Biochemist: The target is a STAS domain-containing protein from Aliamphritea, possibly just one domain of it. Its sequence is: MAPFSCKPEAPDTLLLSGDLIFATAEHARQVTEARLAERTGRVVMDFSEISRVDSSALAFWLSCQRLAERNSLSLEAYNFPDEMVQMAELVGLSSSRIWK

The starting antibody Fv is: VH: EVQLQQSGPELVKPGASVKISCKASGYIFEFYNMNWMKQSPEKSLEWIGEIVPPFDATTDNQKFKAKATLTVDKSSSTAYMQLKSLTSEDSAVYYCARKPHNYWGQGTSVTVSS VL: DIVLTQSPASLAVSLGQRATISCRASESINDERIGQKQWYQQKPGQPPKVLIYAVSNQASGVPARFSGSGSGTDFSLNIHPVEEDDIAMYFCQQRRGGISTFGGGTKLEIK

Backbone model:
């Protein structure tokens, strides 16, 4: 199990890494929401270093989107693992909807 | 399925430039990083750089910053790498690859002959 | 930049035996952001193919006889049992802070 991390990589970019699965999801949510709470304007969440995902990853992303809406952040995601995109499609989310 | 189709072999003279293409299919192109690698004739692999969405920025290996320029055309789902001021040391096979899980193109051979 | 020292450069192994390829990073890579420690197989005339990602996870379609392990500065690829189809070049890779580096490669042969 790779520990979850969410760290600044560029002025408006948060780099996500490690596993985003049931065992890590609560920690991932807490760390990431703390990072989002510090920000205004546009925020990019880069999933390029996330390794394993399960259905908790979609819940995690939706939680980030809810916080972004509450705080008027412009939240974008890039580099979703293929498994995340596949799960989103199975539950009826369009690809463009899960990215923003 | 994710596929990356690169342009064909290039035979060029020293001092010239070449532009290699990498056409992507099977995924939403504009939401993923595109990476480029060089494989020299002795088979060593080097990472050249990465162009990241929304494709207005790159992260570059400093060694290649003056040599290679990375761009994309979103409308055709195609990434490009331009190599300039070519020398015999630039003769190699060049690959594009998508993150995550690093799907690789088939490679483009560049031969710089005097 | 993190230098990856891959060893051995060449390895000859009998069919059915174990091959172990090692990769050592010049700096600690325990940061979770660098879970992109990967192993590639490259057969002649083909691009590299991912075997192992995130240290120990098999890529889709990769036989169970390929396994990865490691922590800190060291990670390894194990092939057991070695089969004729495994004749290839093998490379390790790491990514940290958006910067990727590769090991020097290992040629695997059957003796």
């Amino acid at each position: 199990m790779a520990p979850f991390s969410c760290k600044p990589e560029a002025p408006d970019t948060l780099l996500l890494s490690g596993d985003l699965i049931f065992a890590t999801a609560e920690h991932a949510r807490q760390v990431t929401e703390a990072r989002l709470a510090e920000r205004t304007g546009r925020v990019v969440m880069d999933f390029s270093e996330i390794s394993r995902v399960d259905s908790s990853a979609l819940a995690f992303w939706l939680s980030c989107q809810r916080l972004a809406e509450r705080n008027s952040l412009s939240l974008e995601a890039y580099n979703f693992p293929d498994e995340m995109v596949q799960m989103a499609e199975l539950v009826g989310l369009s690809s463009s909807r899960i990215w923003k | 399925e994710v596929q990356l189709q690169q342009s064909g072999p290039e035979l060029v003279k020293p001092g010239a430039s070449v532009k290699i293409s990498c056409k992507a299919s099977g995924y939403i192109f504009e939401f993923y990083n595109m990476n480029w690698m060089k494989q020299s004739p002795e088979k060593s692999l080097e990472w050249i750089g990465e162009i990241v969405p929304p494709f207005d920025a790159t992260t570059d290996n400093q060694k290649f910053k003056a040599k290679a320029t990375l761009t994309v055309d979103k409308s055709s789902s195609t990434a490009y790498m331009q190599l300039k001021s070519l020398t015999s040391e630039d003769s190699a096979v060049y690959y594009c690859a998508r993150k995550p899980h690093n799907y690789w193109g088939q490679g483009t051979s560049v031969t710089v002959s005097s | 930049d993190i230098v990856l020292t891959q060893s051995p450069a060449s390895l000859a192994v009998s069919l059915g035996q174990r091959a172990t390829i090692s990769c050592r990073a010049s700096e600690s890579i325990n940061d979770e952001r660098i879970g992109q420690k990967q192993w590639y197989q490259q057969k002649p005339g083909q691009p590299p193919k991912v075997l192992i990602y995130a240290v120990s996870n098999q890529a889709s379609g990769v036989p169970a006889r390929f396994s990865g392990s490691g922590s800190g500065t060291d990670f390894s690829l194990n092939i057991h049992p070695v089969e004729e189809d495994d004749i290839a070049m093998y490379f390790c890779q790491q990514r940290r802070g958006g910067i990727s580096t590769f090991g020097g490669g290992t040629k695997l042969e059957i003796k």

Where does it sit?

Structural biologist: Across strands, loops and helices that carry the aromatic Y78, F80 and W99 and the acidic E9, E49, D82 and E83. Numbering is sequential along each chain, and residues without a heavy-chain or light-chain label are the target's. Every structure and binding effect here is computed rather than measured in a laboratory.

Biochemist: The first trial makes heavy-chain F31Y and R98P. The phenylalanine lies against Y78 and W99, its backbone hydrogen-bonded to N79's, and the arginine forms a salt bridge with D82. What would you anticipate?

Structural biologist: A large decline in predicted binding, so the start remains the working design. The pose shifts, and although tyrosine keeps the phenylalanine's contacts, proline loses D82. The missing charge and constrained backbone are plausible causes, but neither edit is isolated.

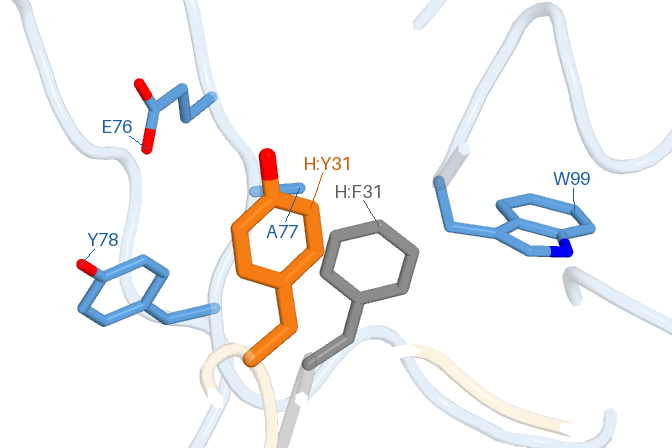
Heavy-chain F31Y, with the old side chain gray, the new one orange, and target E76, A77, Y78 and W99 blue. In every panel, a dashed line is a polar contact in that particular model; only those that persist from model to model count as bonds in the text.

Biochemist: Heavy-chain Y32 rests on N79, F80 and W99 and hydrogen-bonds to F80's backbone, while light-chain R95 grazes S48. After heavy-chain Y32L and light-chain R95K, does the binder attach better?

Structural biologist: No, it is predicted to attach far less well, and both edits are dropped. No reliable pose emerges. Leucine lacks tyrosine's ring and hydroxyl, which may both matter here.

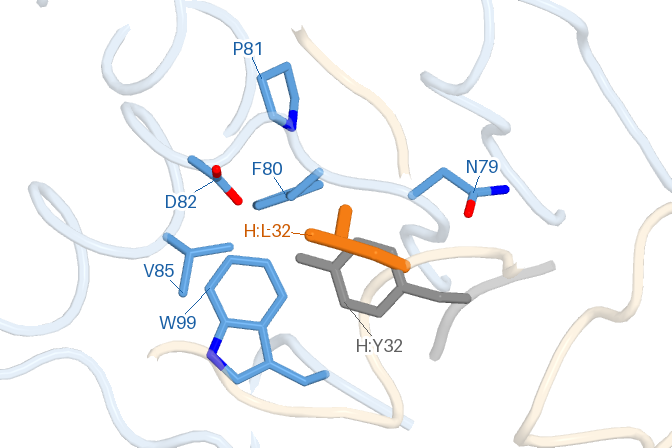
Heavy-chain Y32L beside target N79, F80 and W99.

Biochemist: At those same positions, do heavy-chain Y32H and light-chain R95Y strengthen the hold?

Structural biologist: No, modelled binding gets much weaker, with no dependable pose, and neither is kept. Histidine is aromatic and can hydrogen-bond, but may be too short to reach F80's backbone.

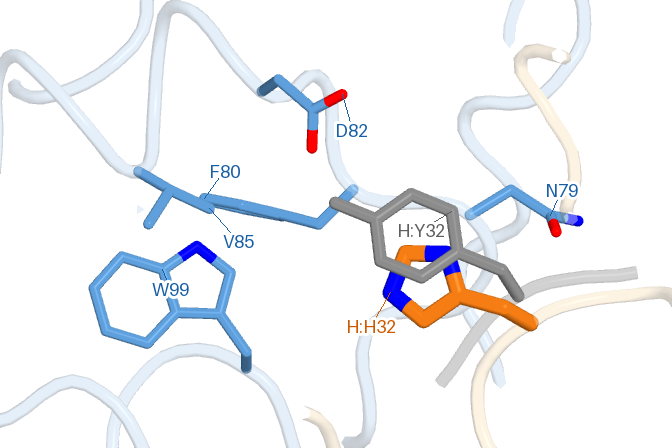
Heavy-chain Y32H beside target N79, F80 and W99.

Biochemist: Light-chain N57 has no stable partner, and light-chain G97 only brushes E9. What would you expect from light-chain N57V and G97K?

Structural biologist: A predicted decline, so the working design stands. The pose moves, valine meets R52, and lysine finds no lasting contact. Losing glycine's flexibility might cost more than the new packing returns.

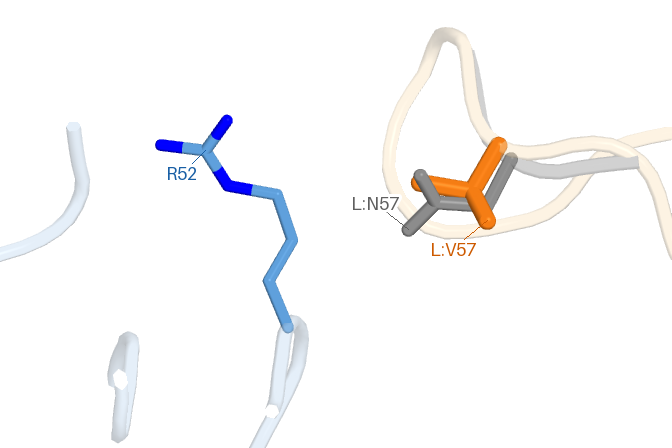
Light-chain N57V near target R52, with the old binder superimposed on the new pose.

Biochemist: Heavy-chain Y32P replaces the tyrosine bonded to F80, and light-chain Q36S shortens a glutamine lying against E49. Is attachment better afterward?

Structural biologist: No, it is computed to be far poorer, and both are discarded. The binder cannot be placed with confidence. Proline removes the aromatic ring and hydroxyl, and may also distort CDR-H1.

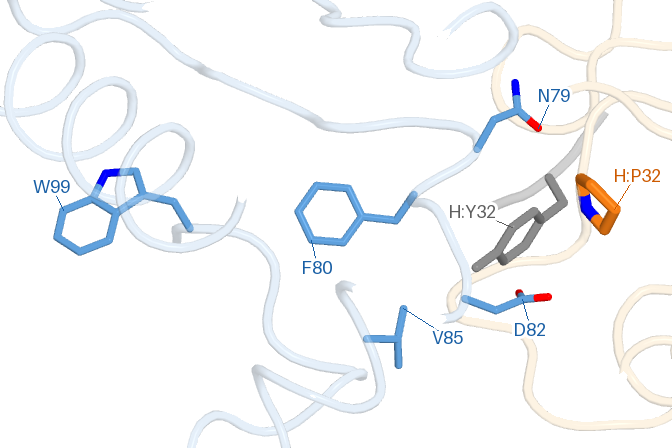
Heavy-chain Y32P beside target N79, F80 and W99.

Biochemist: Light-chain Q36N changes that glutamine by E49 again, and light-chain Y53N replaces a framework tyrosine resting on S51. Do they strengthen binding?

Structural biologist: Yes, predicted binding strengthens, and this becomes the working design. The first asparagine only skims E49, and the second has no persistent contact. Elsewhere, heavy-chain H101 now packs against D82 and hydrogen-bonds to E83, and light-chain I34 meets A2. Smaller side chains may let neighboring loops settle closer.

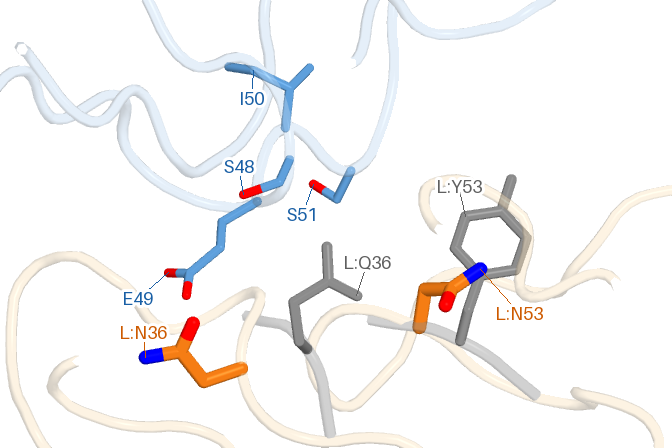
Light-chain Q36N and Y53N with target S48, E49, I50 and S51.

Biochemist: Heavy-chain F31L replaces the ring on Y78 and W99, and heavy-chain N102R replaces an asparagine with no regular partner. What outcome would you anticipate?

Structural biologist: A predicted improvement, and both carry forward. Leucine keeps the old contacts and adds F80, while arginine forms salt bridges with D82 and E83. Heavy-chain K99 gains D46 and S48, as heavy-chain P100 releases N79 and heavy-chain H101 releases D82 and E83. A positive charge likely suits that acidic pair, though the credit cannot be divided between the edits.

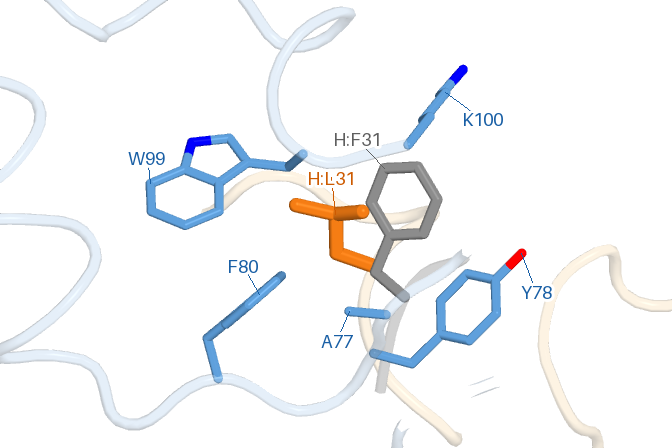
Heavy-chain F31L among target Y78, F80 and W99.

Biochemist: Heavy-chain Y103 packs against D82 and hydrogen-bonds to it, while light-chain E32 lightly touches P3 and S17. Does the binder attach better after heavy-chain Y103K and light-chain E32L?

Structural biologist: No, far less well in the prediction, so neither stays. Lysine makes no stable contact, and leucine just grazes P3. Heavy-chain K99 loses its bonds to D46 and S48, and light-chain R33 loses a salt bridge with E49. Positive charge alone may be no substitute for tyrosine's fit against D82.

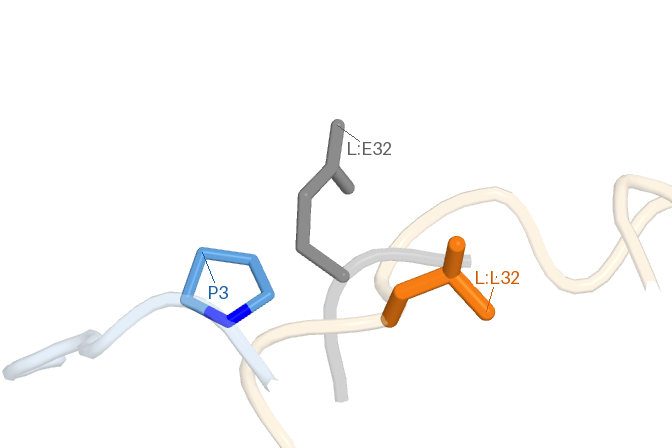
Light-chain E32L near target P3.

Biochemist: Light-chain E32D shortens that glutamate near P3 and S17, and light-chain I34T replaces the isoleucine on A2. Do they tighten the hold?

Structural biologist: Yes, modelled binding is stronger, and both join the working design. Aspartate has no steady partner, threonine barely reaches A2, and light-chain R33 gains packing against S17. These contacts don't clearly explain the gain.

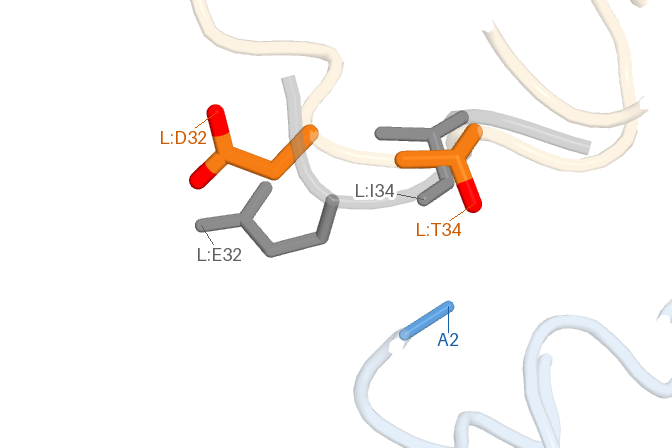
Light-chain E32D and I34T near target A2.

Biochemist: Heavy-chain Y32 still lies on N79 and F80, bonded to F80's backbone, and heavy-chain P53 rests on Y78. What would you expect from heavy-chain Y32T and P53D?

Structural biologist: A steep predicted decline, with no trustworthy pose, so both are dropped. Threonine probably cannot match tyrosine's reach, and aspartate puts a charge where a nonpolar ring met Y78.

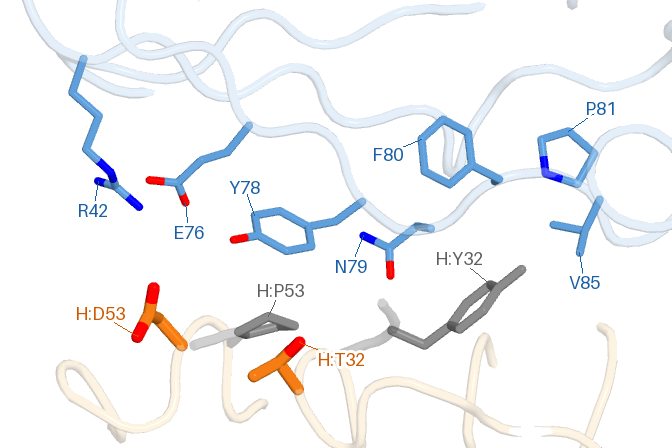
Heavy-chain Y32T and P53D, overlaid on the earlier design's pose, with target Y78, N79 and F80.

Biochemist: Heavy-chain Y32L again replaces the tyrosine on N79 and F80, now with light-chain G35Q at a glycine that brushes E49. Is attachment better?

Structural biologist: No, it is predicted to be much worse, and the working design is unchanged. The pose is too uncertain to read. Since this leucine fares badly with different accompanying edits, losing tyrosine is the likelier cause.

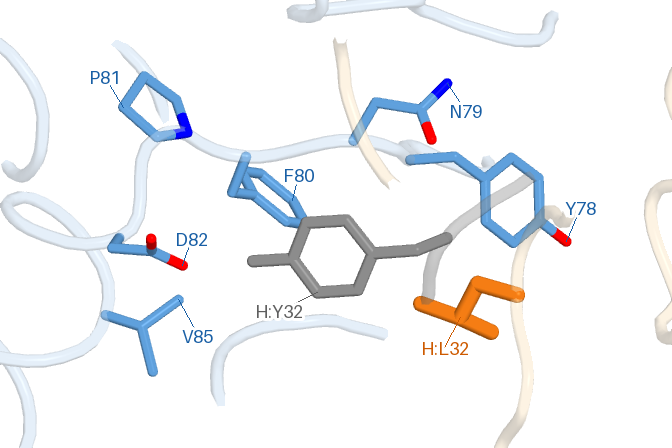
Heavy-chain Y32L, overlaid on the earlier design's pose, with target Y78, N79 and F80.

Biochemist: Heavy-chain I28 just reaches S95 and W99. Does heavy-chain I28M, together with light-chain G35H at the glycine by E49, strengthen binding?

Structural biologist: No, computed binding weakens, and neither is retained. Methionine packs against W99, histidine against S17 and G18, and light-chain N57 hydrogen-bonds to D19. But heavy-chain L31 loses F80, and light-chain R33 loses S17 and its salt bridge with E49. The new contacts may displace more useful ones.

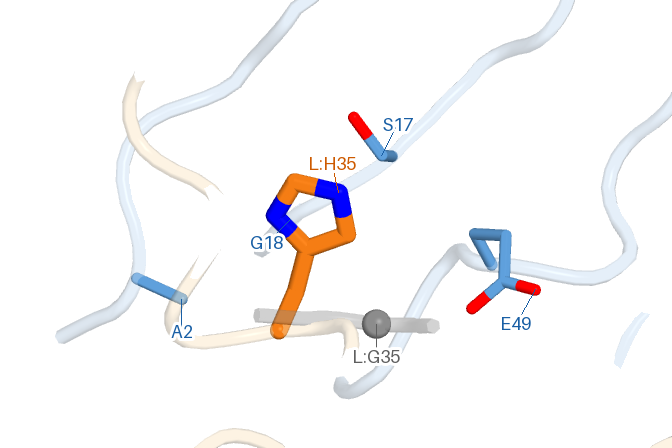
Light-chain G35H with target A2, S17, G18 and E49.

Biochemist: Heavy-chain R98H replaces the arginine paired with D82, and light-chain G35Y replaces the same glycine by E49. What do you anticipate?

Structural biologist: A large predicted decline, so both are set aside. No convincing pose forms. Histidine is shorter and mostly neutral, probably a poor partner for D82, and tyrosine may crowd the light-chain loop.

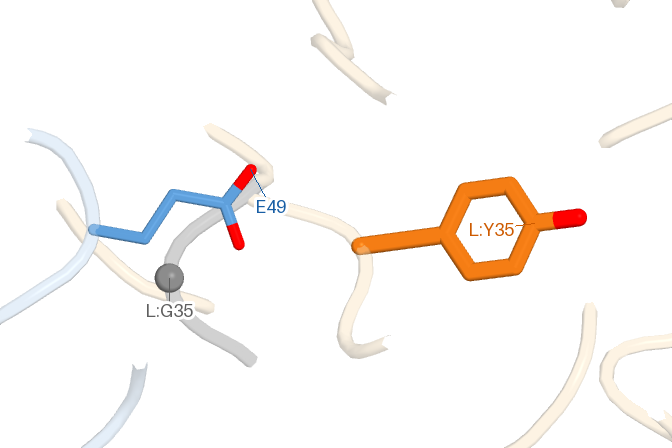
Light-chain G35Y, overlaid on the earlier design's pose, near target E49.

Biochemist: Light-chain G35 skims E49, and the backbone of light-chain G98 hydrogen-bonds to E9. After light-chain G35N and G98K, does the binder attach better?

Structural biologist: No, it is modelled as attaching far less well, and neither carries forward. Asparagine meets S51, lysine pairs with D46, light-chain D32 pairs with K7, and light-chain T34 packs against A2. However, heavy-chain L31 loses F80, light-chain R33 loses its bridge to E49, and light-chain positions 97 and 98 lose their backbone bonds to E9. The glycines may permit loop shapes worth more than the added salt bridges.

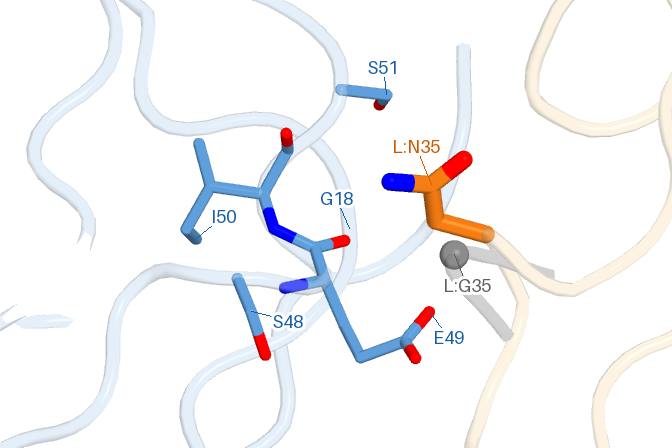
Light-chain G35N with target G18, E49 and S51.

Biochemist: Heavy-chain L31 sits against F80 and W99, its backbone bonded to N79, and heavy-chain P53 touches Y78. Do heavy-chain L31Y and P53N strengthen the hold?

Structural biologist: No, predicted binding gets much weaker, and both are dropped. In a shifted pose, tyrosine keeps N79 and W99 but trades F80 for Y78, which asparagine scarcely touches. Heavy-chain Y32 swaps its packing from F80 to W99, and light-chain G97 loses its bond to E9. The bulkier ring, the missing proline or both may unseat the loops.

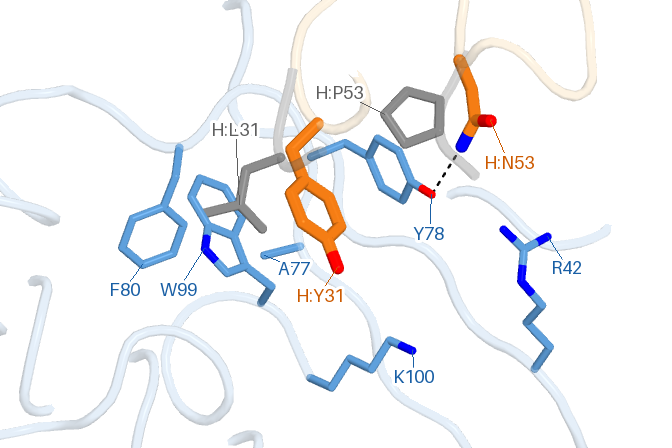
Heavy-chain L31Y and P53N with target Y78, F80 and W99.

Biochemist: Which design is best overall?

Structural biologist: The one carrying heavy-chain F31L and N102R with light-chain E32D, I34T, Q36N and Y53N. It is predicted to bind far better than the start, with a confidently modelled interface. Its sequence is: VH: EVQLQQSGPELVKPGASVKISCKASGYIFELYNMNWMKQSPEKSLEWIGEIVPPFDATTDNQKFKAKATLTVDKSSSTAYMQLKSLTSEDSAVYYCARKPHRYWGQGTSVTVSS VL: DIVLTQSPASLAVSLGQRATISCRASESINDDRTGNKQWYQQKPGQPPKVLINAVSNQASGVPARFSGSGSGTDFSLNIHPVEEDDIAMYFCQQRRGGISTFGGGTKLEIK

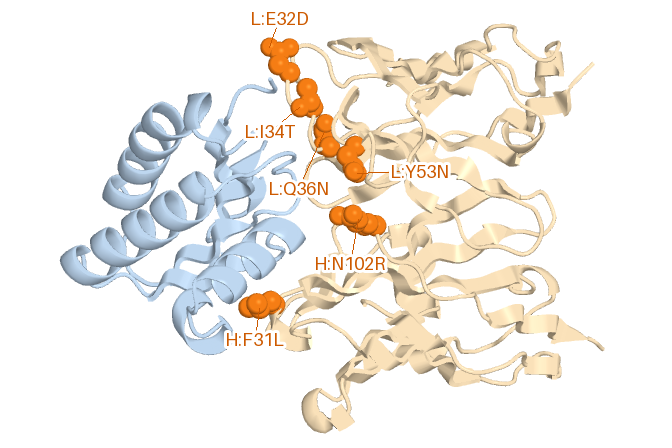
The whole final complex, with the target pale blue, the binder pale orange, and side chains that differ from the start as orange spheres.

Biochemist: What does this target want from a binder?

Structural biologist: The edits all come in pairs, so single-position preferences are inferences. Around Y78, N79, F80 and W99, the predictions favor nonpolar packing from heavy-chain L31 and P53, a tyrosine at heavy-chain 32 bonded to F80's backbone, and heavy-chain N33 hydrogen-bonded to N79. At D82 and E83, they favor arginines at heavy-chain 98 and 102, supported by heavy-chain Y103, with heavy-chain K99 lying against S48 and N79.

They also favor compact polar residues at light-chain 32, 34, 36 and 53, light-chain R33 paired with E49, light-chain N57 bonded to S51, and glycines at light-chain 97 and 98 offering their backbones to E9. They argue against replacing heavy-chain Y32, P53, R98 or Y103, putting tyrosine at heavy-chain 31, or enlarging light-chain G35, G97 or G98, even where that adds contacts.